The target is a bacterial HTH cro/C1-type domain-containing protein.

Target sequence: MSNSSTTTDADRIDPIHPGEVLMEDFIEGFGITQNKLATAIGVPPRRINEIVHGKRGITADTAVRLAKYFGTSAELWMNLQSHYELRLERRALREQLESIVPLQSVA

Starting minibinder sequence: SEKRRAARLLFAFERFHDFLKKQEGKPPTPPVENIKSNWRPRVEKAKKLVEELKKAGKFPELVEELSKAIEELEKLLQ

Co-folded model of the target and the binder:
Amino acid sequence: MSNSSTTTDADRIDPIHPGEVLMEDFIEGFGITQNKLATAIGVPPRRINEIVHGKRGITADTAVRLAKYFGTSAELWMNLQSHYELRLERRALREQLESIVPLQSVA
Amino acid sequence: SEKRRAARLLFAFERFHDFLKKQEGKPPTPPVENIKSNWRPRVEKAKKLVEELKKAGKFPELVEELSKAIEELEKLLQ
């Protein structure tokens, strides 16, 4: 086994922002507009636009609203967001992580 | 590029597998069933991409992971 359980992250270079899933699979998939979604869930249209363009993350507040409107779980949205953030952080912290020694038992 | 497209599909499919796995045992709802319907064509496109990349011999590790993710997702889309 290699020394990392996340070797595939390096091979899959570009993290997928949850806004891409929101736009492709929900907004476009259901044939609605960003403005219609924003109105329906009670948020400013700018928030939806920023999420879709990857400039804003999906917060728990937004996740609960999306879940109610689309009939998904809030966890769908939070998991998409957390996986995105972890992928970004692993890339950004690669060198710092090499300096962190895992907790080990001294024999 | 084809590598980036395959990686994006793998990421999305793994996340949707987690979502659909949590729906097991719950009563179906129209929004969830509509999501499943929207995703079936995406799975078929991904299968074609996997076939093309296998024939070209490109990105074998990524292609194998995507193949497995497709198989697992198909079980939940039944």
């Amino acid at each position: 086994m290699s020394n990392s359980s996340t070797t595939t992250d390096a091979d899959r270079i570009d993290p997928i922002h949850p806004g891409e899933v929101l736009m492709e699979d929900f907004i476009e998939g259901f044939g609605i507009t960003q403005n219609k979604l924003a109105t329906a869930i009670g948020v400013p249209p700018r928030r939806i636009n920023e999420i879709v363009h990857g400039k804003r993350g999906i917060t728990a507040d937004t996740a609960v609203r999306l879940a109610k409107y689309f009939g998904t779980s809030a966890e769908l949205w939070m998991n998409l967001q957390s996986h995105y953030e972890l992928r970004l952080e692993r890339r950004a912290l690669r060198e710092q992580l090499e300096s962190i020694v895992p907790l080990q038992s001294v024999a | 590029s084809e590598k980036r497209r395959a990686a994006r599909l793998l990421f999305a499919f793994e996340r949707f597998h987690d979502f659909l796995k949590k729906q097991e045992g719950k009563p179906p709802t129209p929004p969830v069933e509509n999501i499943k319907s929207n995703w079936r064509p995406r799975v078929e496109k991904a299968k074609k991409l996997v076939e093309e990349l296998k024939k070209a011999g490109k990105f074998p590790e990524l292609v194998e992971e995507l193949s497995k993710a497709i198989e697992e997702l198909e079980k939940l889309l039944q």

All structures and outcomes below are computed rather than measured, so they are plausible predictions that remain unverified.

## Candidate 1: Arg42 and Glu65

Problem: The binder takes Arg42 to Phe in helix 2 and Glu65 to Lys in helix 3. The starting design has no reliable placement on the target, so its contacts are unknown. What do these replacements do?

Solution: Predicted binding is about the same, and the start remains the running best. The candidate's placement is also uncertain, and the two replacements could be neutral or could cancel out.

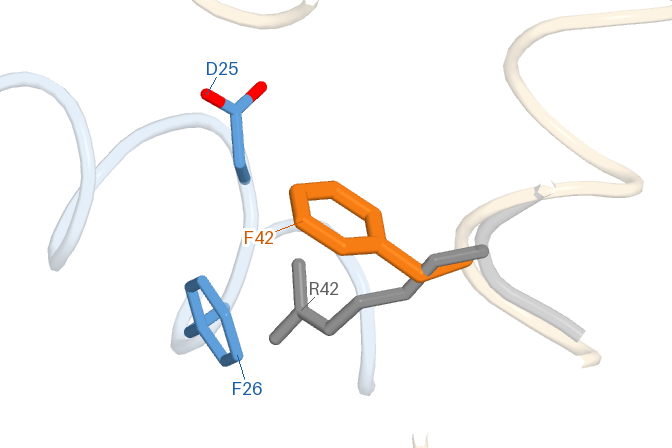
Binder Arg42 to Phe, with the old binder overlaid on the new pose, shows the old side chain in gray, the new in orange, and target Asp25 and Phe26 in blue. The close-ups each come from a single predicted structure, whose polar contacts are dashed; some don't hold up in repeat predictions, and the text doesn't count them.

## Candidate 2: Trp39

Problem: Trp39 to Lys trades a large aromatic ring in binder helix 2, its partners unknown, for a flexible, positive side chain. How does the design fare?

Solution: It is a poorer predicted binder, so Trp39 stays. No dependable contacts explain this, though the position may prefer a hydrophobic side chain.

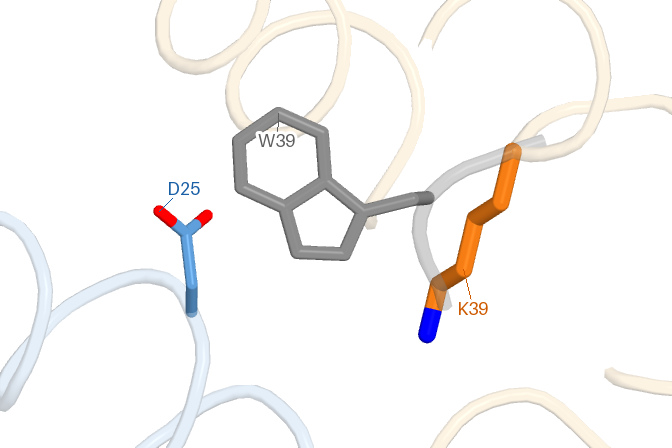
Binder Trp39 to Lys is shown with target Asp25.

## Candidate 3: Arg4 and Glu61

Problem: Arg4 to Lys keeps a positive charge in binder helix 1, while Glu61 to Asn removes a negative one from helix 3. Neither original residue has known contacts. What follows?

Solution: The pair is predicted to diminish binding and is dropped. The complex stays unresolved, and the effect cannot be assigned to either replacement.

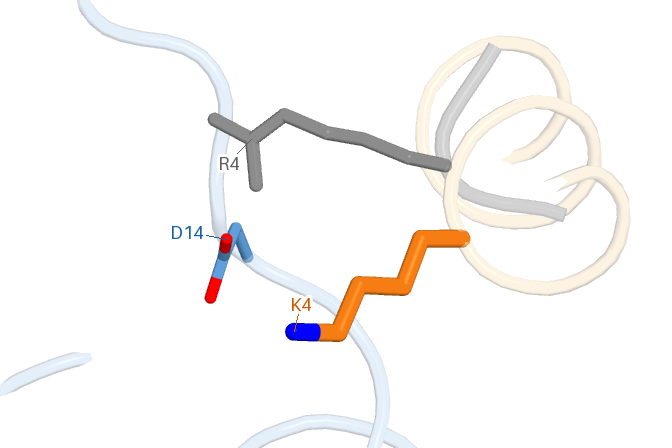
Binder Arg4 to Lys appears with target Asp14.

## Candidate 4: Leu10 and Arg42

Problem: Leu10 to Trp in helix 1 and Arg42 to Tyr in helix 2 give the binder two more aromatic rings. Does predicted binding change?

Solution: This candidate is a poorer predicted binder than the running best and is set aside. Aromatic rings generally need a matching surface to pay off, but there is no reliable pose here to show where these sit.

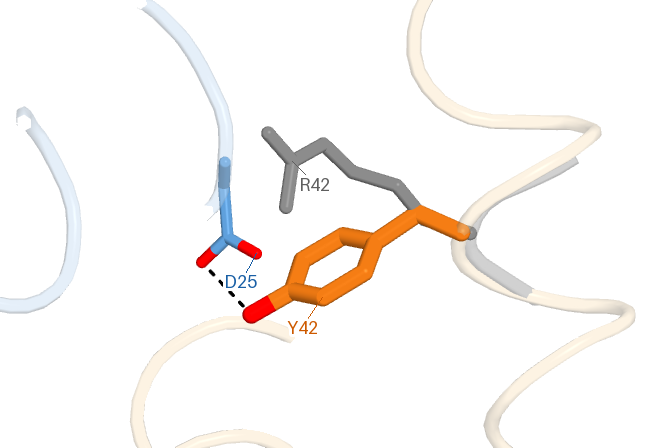
Binder Arg42 to Tyr is drawn with target Asp25, the old binder overlaid on the new pose.

## Candidate 5: Arg4 and Leu10

Problem: In binder helix 1, Arg4 to Lys now accompanies Leu10 to Glu, which puts an acid in place of a hydrophobic side chain. What is the effect?

Solution: Together they are predicted to diminish binding, and neither is kept. Losing leucine might disturb packing, but no trustworthy contacts support that guess, and the lysine could also be responsible.

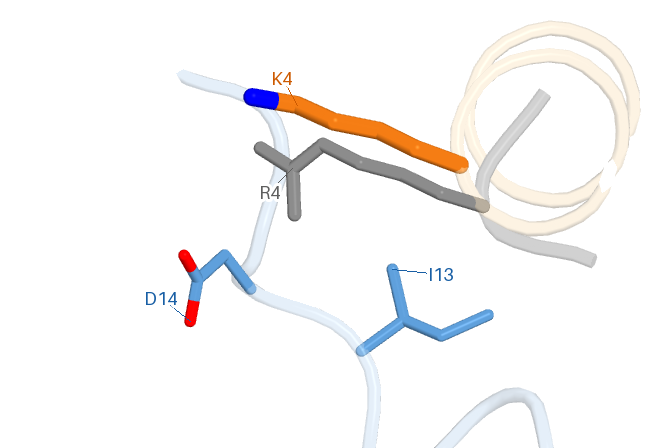
Binder Arg4 to Lys is shown with target Ile13 and Asp14.

## Candidate 6: Phe19 and Arg42

Problem: Phe19 to Tyr adds a hydroxyl to a ring in binder helix 1, and Arg42 to Gln leaves a helix 2 position polar but uncharged. How does this compare with the running best?

Solution: Predicted binding is essentially unchanged, so the start is retained. The combination seems tolerated, although the binder still has no clear position on the target.

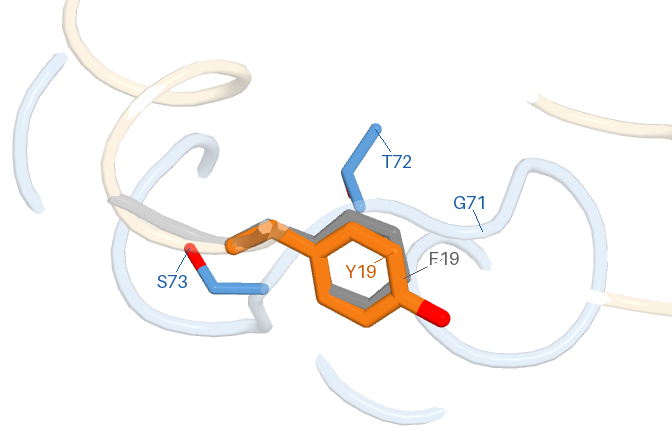
Binder Phe19 to Tyr appears with target Gly71, Thr72 and Ser73, the old binder superimposed on the new pose.

## Candidate 7: Arg4 and Asn34

Problem: Arg4 to Ala in helix 1 and Asn34 to Leu in helix 2 exchange two polar binder residues for nonpolar ones that suit helices. What happens?

Solution: The result is a poorer predicted binder, and both replacements are discarded. A lost positive charge could matter against this acidic target, but neither replacement is isolated and the contacts are unknown.

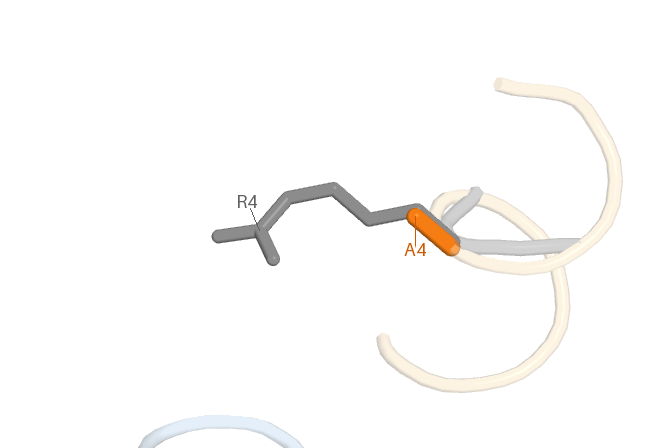
Binder Arg4 to Ala is shown with the old binder overlaid on the new pose and no target residue near enough to draw.

## Candidate 8: Arg42

Problem: What does Arg42 to Tyr, in binder helix 2, do on its own?

Solution: It is predicted to diminish binding, so Arg42 stays. The uncertain pose offers no explanation. Charge alone may not be the reason, since the candidates with Phe or Gln here hold level, albeit each with a second replacement.

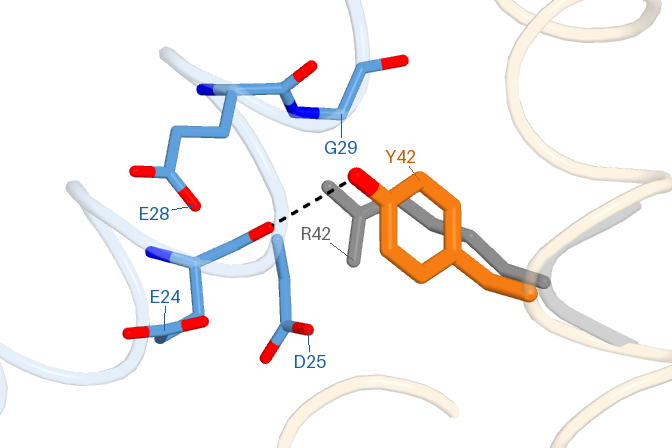
Binder Arg42 to Tyr is drawn with target Glu24, Asp25, Glu28 and Gly29, the old binder overlaid on the new pose.

## Candidate 9: Pro31 and Asn34

Problem: Early in binder helix 2, Pro31 to Asp swaps a rigid residue for an acid, and Asn34 to Trp swaps a small amide for a bulky ring. How does the pair fare?

Solution: It makes a poorer predicted binder and is not carried forward. Charge repulsion or crowding might contribute, but no reliable interface is available to tell.

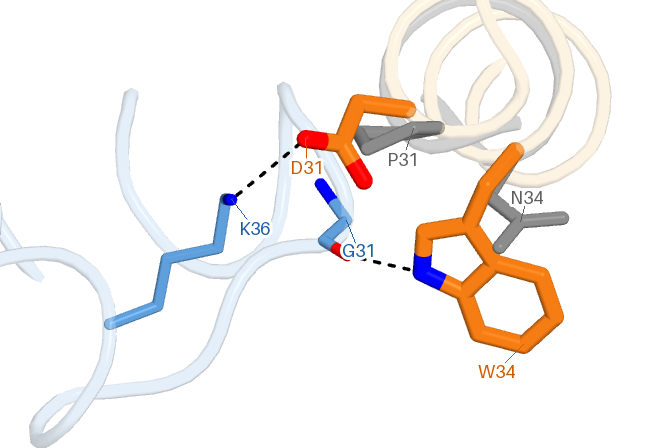
Binder Pro31 to Asp and Asn34 to Trp appear with target Gly31 and Lys36, the old binder superimposed on the new pose.

## Candidate 10: Phe11 and Glu61

Problem: Phe11 to Tyr keeps an aromatic ring in binder helix 1, and Glu61 to Asp shortens an acid in helix 3. Does the prediction move?

Solution: The candidate is a comparable predicted binder, leaving the start as the running best. Both replacements preserve the basic chemistry, which may explain the similarity, though the contacts remain undefined.

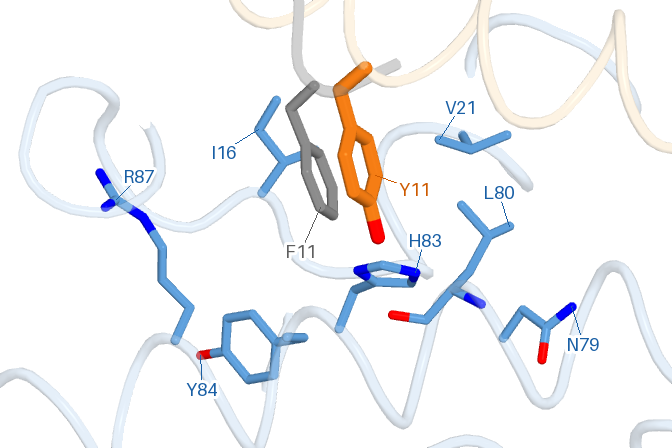
Binder Phe11 to Tyr is shown with target Ile16, Val21, Asn79, Leu80, His83, Tyr84 and Arg87.

## Candidate 11: Arg8

Problem: Arg8 to Gln removes a charge from binder helix 1 while keeping the ability to form hydrogen bonds. The arginine's partners are unknown. What is the outcome?

Solution: Glutamine is predicted to diminish binding and is dropped. The pose is still unsettled, but this single replacement suggests that arginine's charge or reach is useful.

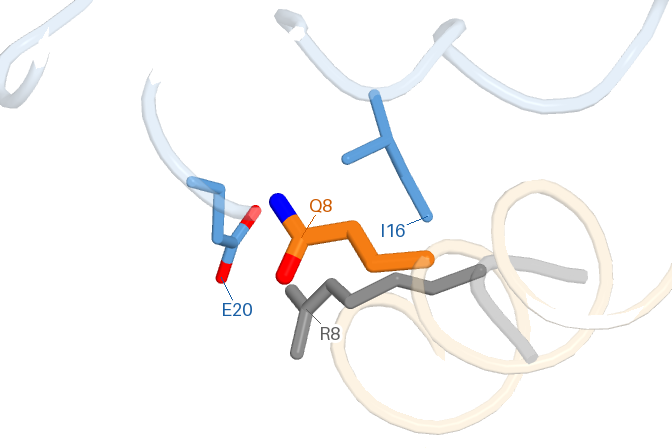
Binder Arg8 to Gln is drawn with target Ile16 and Glu20.

## Candidate 12: Arg8

Problem: Arg8 to Ala trims the same binder side chain to a methyl group. How does a small, helix-favoring residue do here?

Solution: This is a poorer predicted binder than the running best, so Arg8 is kept. Alanine and glutamine both lack arginine's charge and length, a plausible common cause that these uncertain poses cannot confirm.

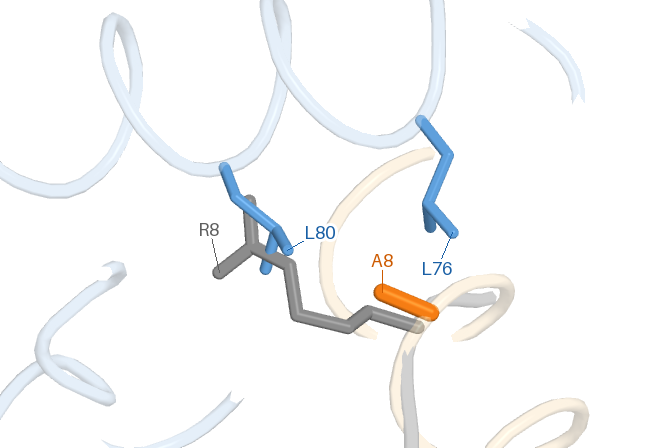
Binder Arg8 to Ala appears with target Leu76 and Leu80, the old binder overlaid on the new pose.

## Candidate 13: Trp39

Problem: Trp39 to Asp puts a short acid in binder helix 2, where the tryptophan has no established contacts. What does that do?

Solution: The replacement is predicted to diminish binding and is set aside. There are no firm contacts to inspect, but with both Lys and Asp faring worse, lost hydrophobic surface seems a likelier cause than the sign of the charge.

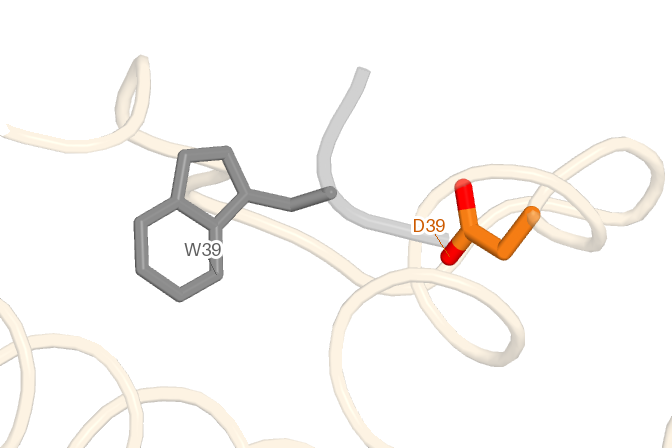
Binder Trp39 to Asp is shown with the old binder superimposed on the new pose and no target residue within drawing range.

## Candidate 14: Trp39

Problem: Trp39 to Phe puts a smaller aromatic ring in binder helix 2, where the tryptophan's partners are undetermined. How does it compare?

Solution: It is a far better predicted binder and becomes the running best. The binder now takes a well-defined position, with Phe39 resting against target Asp25 and Phe26.

Fit is the likely reason. A phenyl ring supplies nonpolar surface that Lys and Asp cannot match, while tryptophan's double ring may be too large to settle against this target helix.

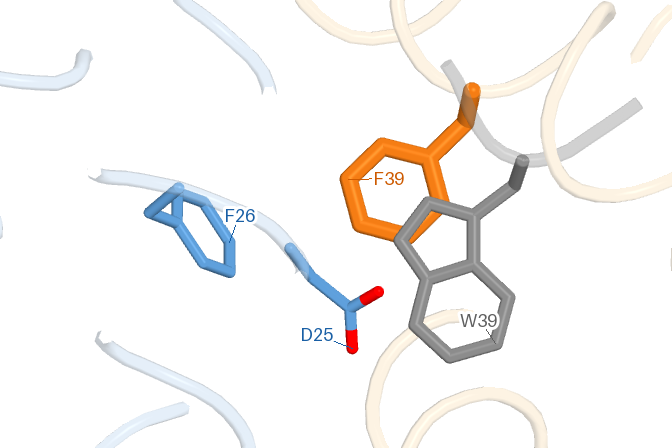
Binder Trp39 to Phe is drawn with target Asp25 and Phe26.

## Candidate 15: Phe16 and Glu61

Problem: With Phe39 in place, the binder takes Phe16 to Val in helix 1 and Glu61 to Asn in helix 3. Phe16 only grazes target Leu76, and Glu61 lies against target Thr8. What do the smaller side chains do?

Solution: They are predicted to boost binding, and both join the running best. Val16 still just brushes target Leu76, while Asn61 forms a hydrogen bond with target Asp9. Elsewhere, binder Arg4 gains a hydrogen bond to the backbone of target Pro15, and binder Ala7 meets target Ile16. Binder Arg8 loses its salt bridge to target Glu24.

A neutral amide may suit target Asp9 better than an acid does, and valine may let helix 1 settle differently. Neither can take sole credit. Glu61 to Asn also appears in candidate 3, a poorer predicted binder, so it is no guarantee of a gain.

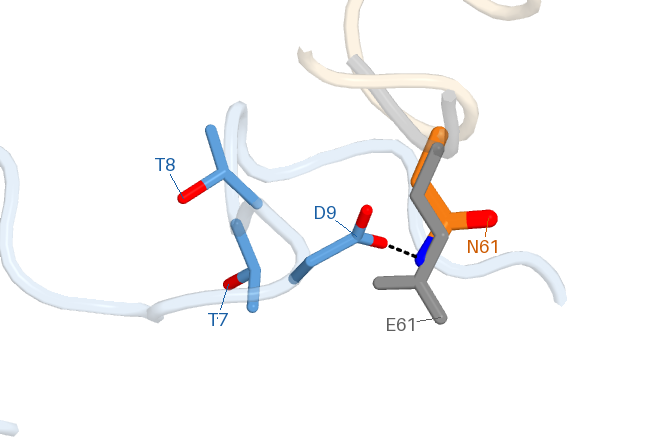
Binder Glu61 to Asn appears with target Thr7, Thr8 and Asp9.

## Candidate 16: Arg5 and Arg15

Problem: Arg5 to Glu and Arg15 to Glu reverse two charges in binder helix 1. Arg5 has no lasting contact with the target, while Arg15 sits against target Asn79, Leu80 and His83. What is the effect?

Solution: The candidate is a better predicted binder and becomes the running best. Glu5 also lacks a consistent target partner. Glu15 nestles against target Leu76, Asn79 and Leu80, and forms hydrogen bonds with target Asn79 and His83.

Other contacts shift along the helix. Binder Lys3 gains a hydrogen bond to the backbone of target Arg12. Binder Arg4 trades its hydrogen bonds to the backbone of target Asp14 and Pro15 for a salt bridge with Asp14. Target Val21 gains contact with binder Arg8 and loses it with binder Phe11.

Glutamate plausibly suits position 15 because it can accept hydrogen bonds from the target's asparagine and histidine. Glu5 could still contribute indirectly, since the replacements are not tested separately.

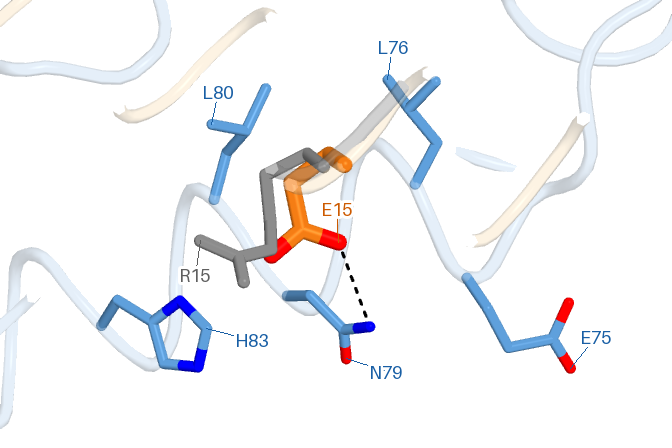
Binder Arg15 to Glu is shown with target Glu75, Leu76, Asn79, Leu80 and His83.

## What the predictions favor

Candidate 16 is the best design overall and a far better predicted binder than the start, with a confidently modelled interface. It carries Arg5 to Glu, Arg15 to Glu, Phe16 to Val, Trp39 to Phe and Glu61 to Asn.

Final sequence: SEKREAARLLFAFEEVHDFLKKQEGKPPTPPVENIKSNFRPRVEKAKKLVEELKKAGKFPNLVEELSKAIEELEKLLQ

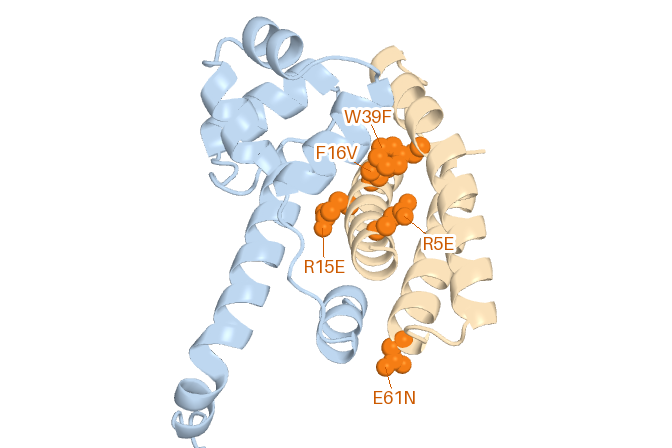
The whole final complex shows the target in pale blue, the binder in pale orange and the side chains that differ from the start as orange spheres.

Binder helices 1 and 2 carry the modelled interface. The clearest preference is for phenylalanine at binder position 39, against target Asp25 and Phe26. Nearby, binder Asn34, Ile35 and Asn38 gather around target Phe30.

The predictions also favor long, positive side chains facing the target's acids. Binder Arg4 forms salt bridges with target Asp14 and Glu20, while binder Arg8 and Arg42 both pair with target Asp25. Binder position 15 faces different chemistry, and there the best design uses glutamate to hydrogen bond with target Asn79 and His83.

Nonpolar side chains fill out the surface: binder Ala7 and Phe11 touch target Ile16, binder Ala12 meets target Val21, and binder Phe19 lies against target Thr72 and Ser73. Binder Glu5, Val16 and Asn61 are not among the final steady contacts, so their individual value is uncertain.

The predictions argue against Trp, Lys or Asp at binder position 39, Gln or Ala at position 8, and Tyr at position 42, although those designs all lack a reliable pose. Replacing binder Arg4 also looks unfavorable, but is only tried in pairs. On balance, they favor a compact aromatic ring at position 39, arginines along the target's acidic patch and a hydrogen bond acceptor at position 15.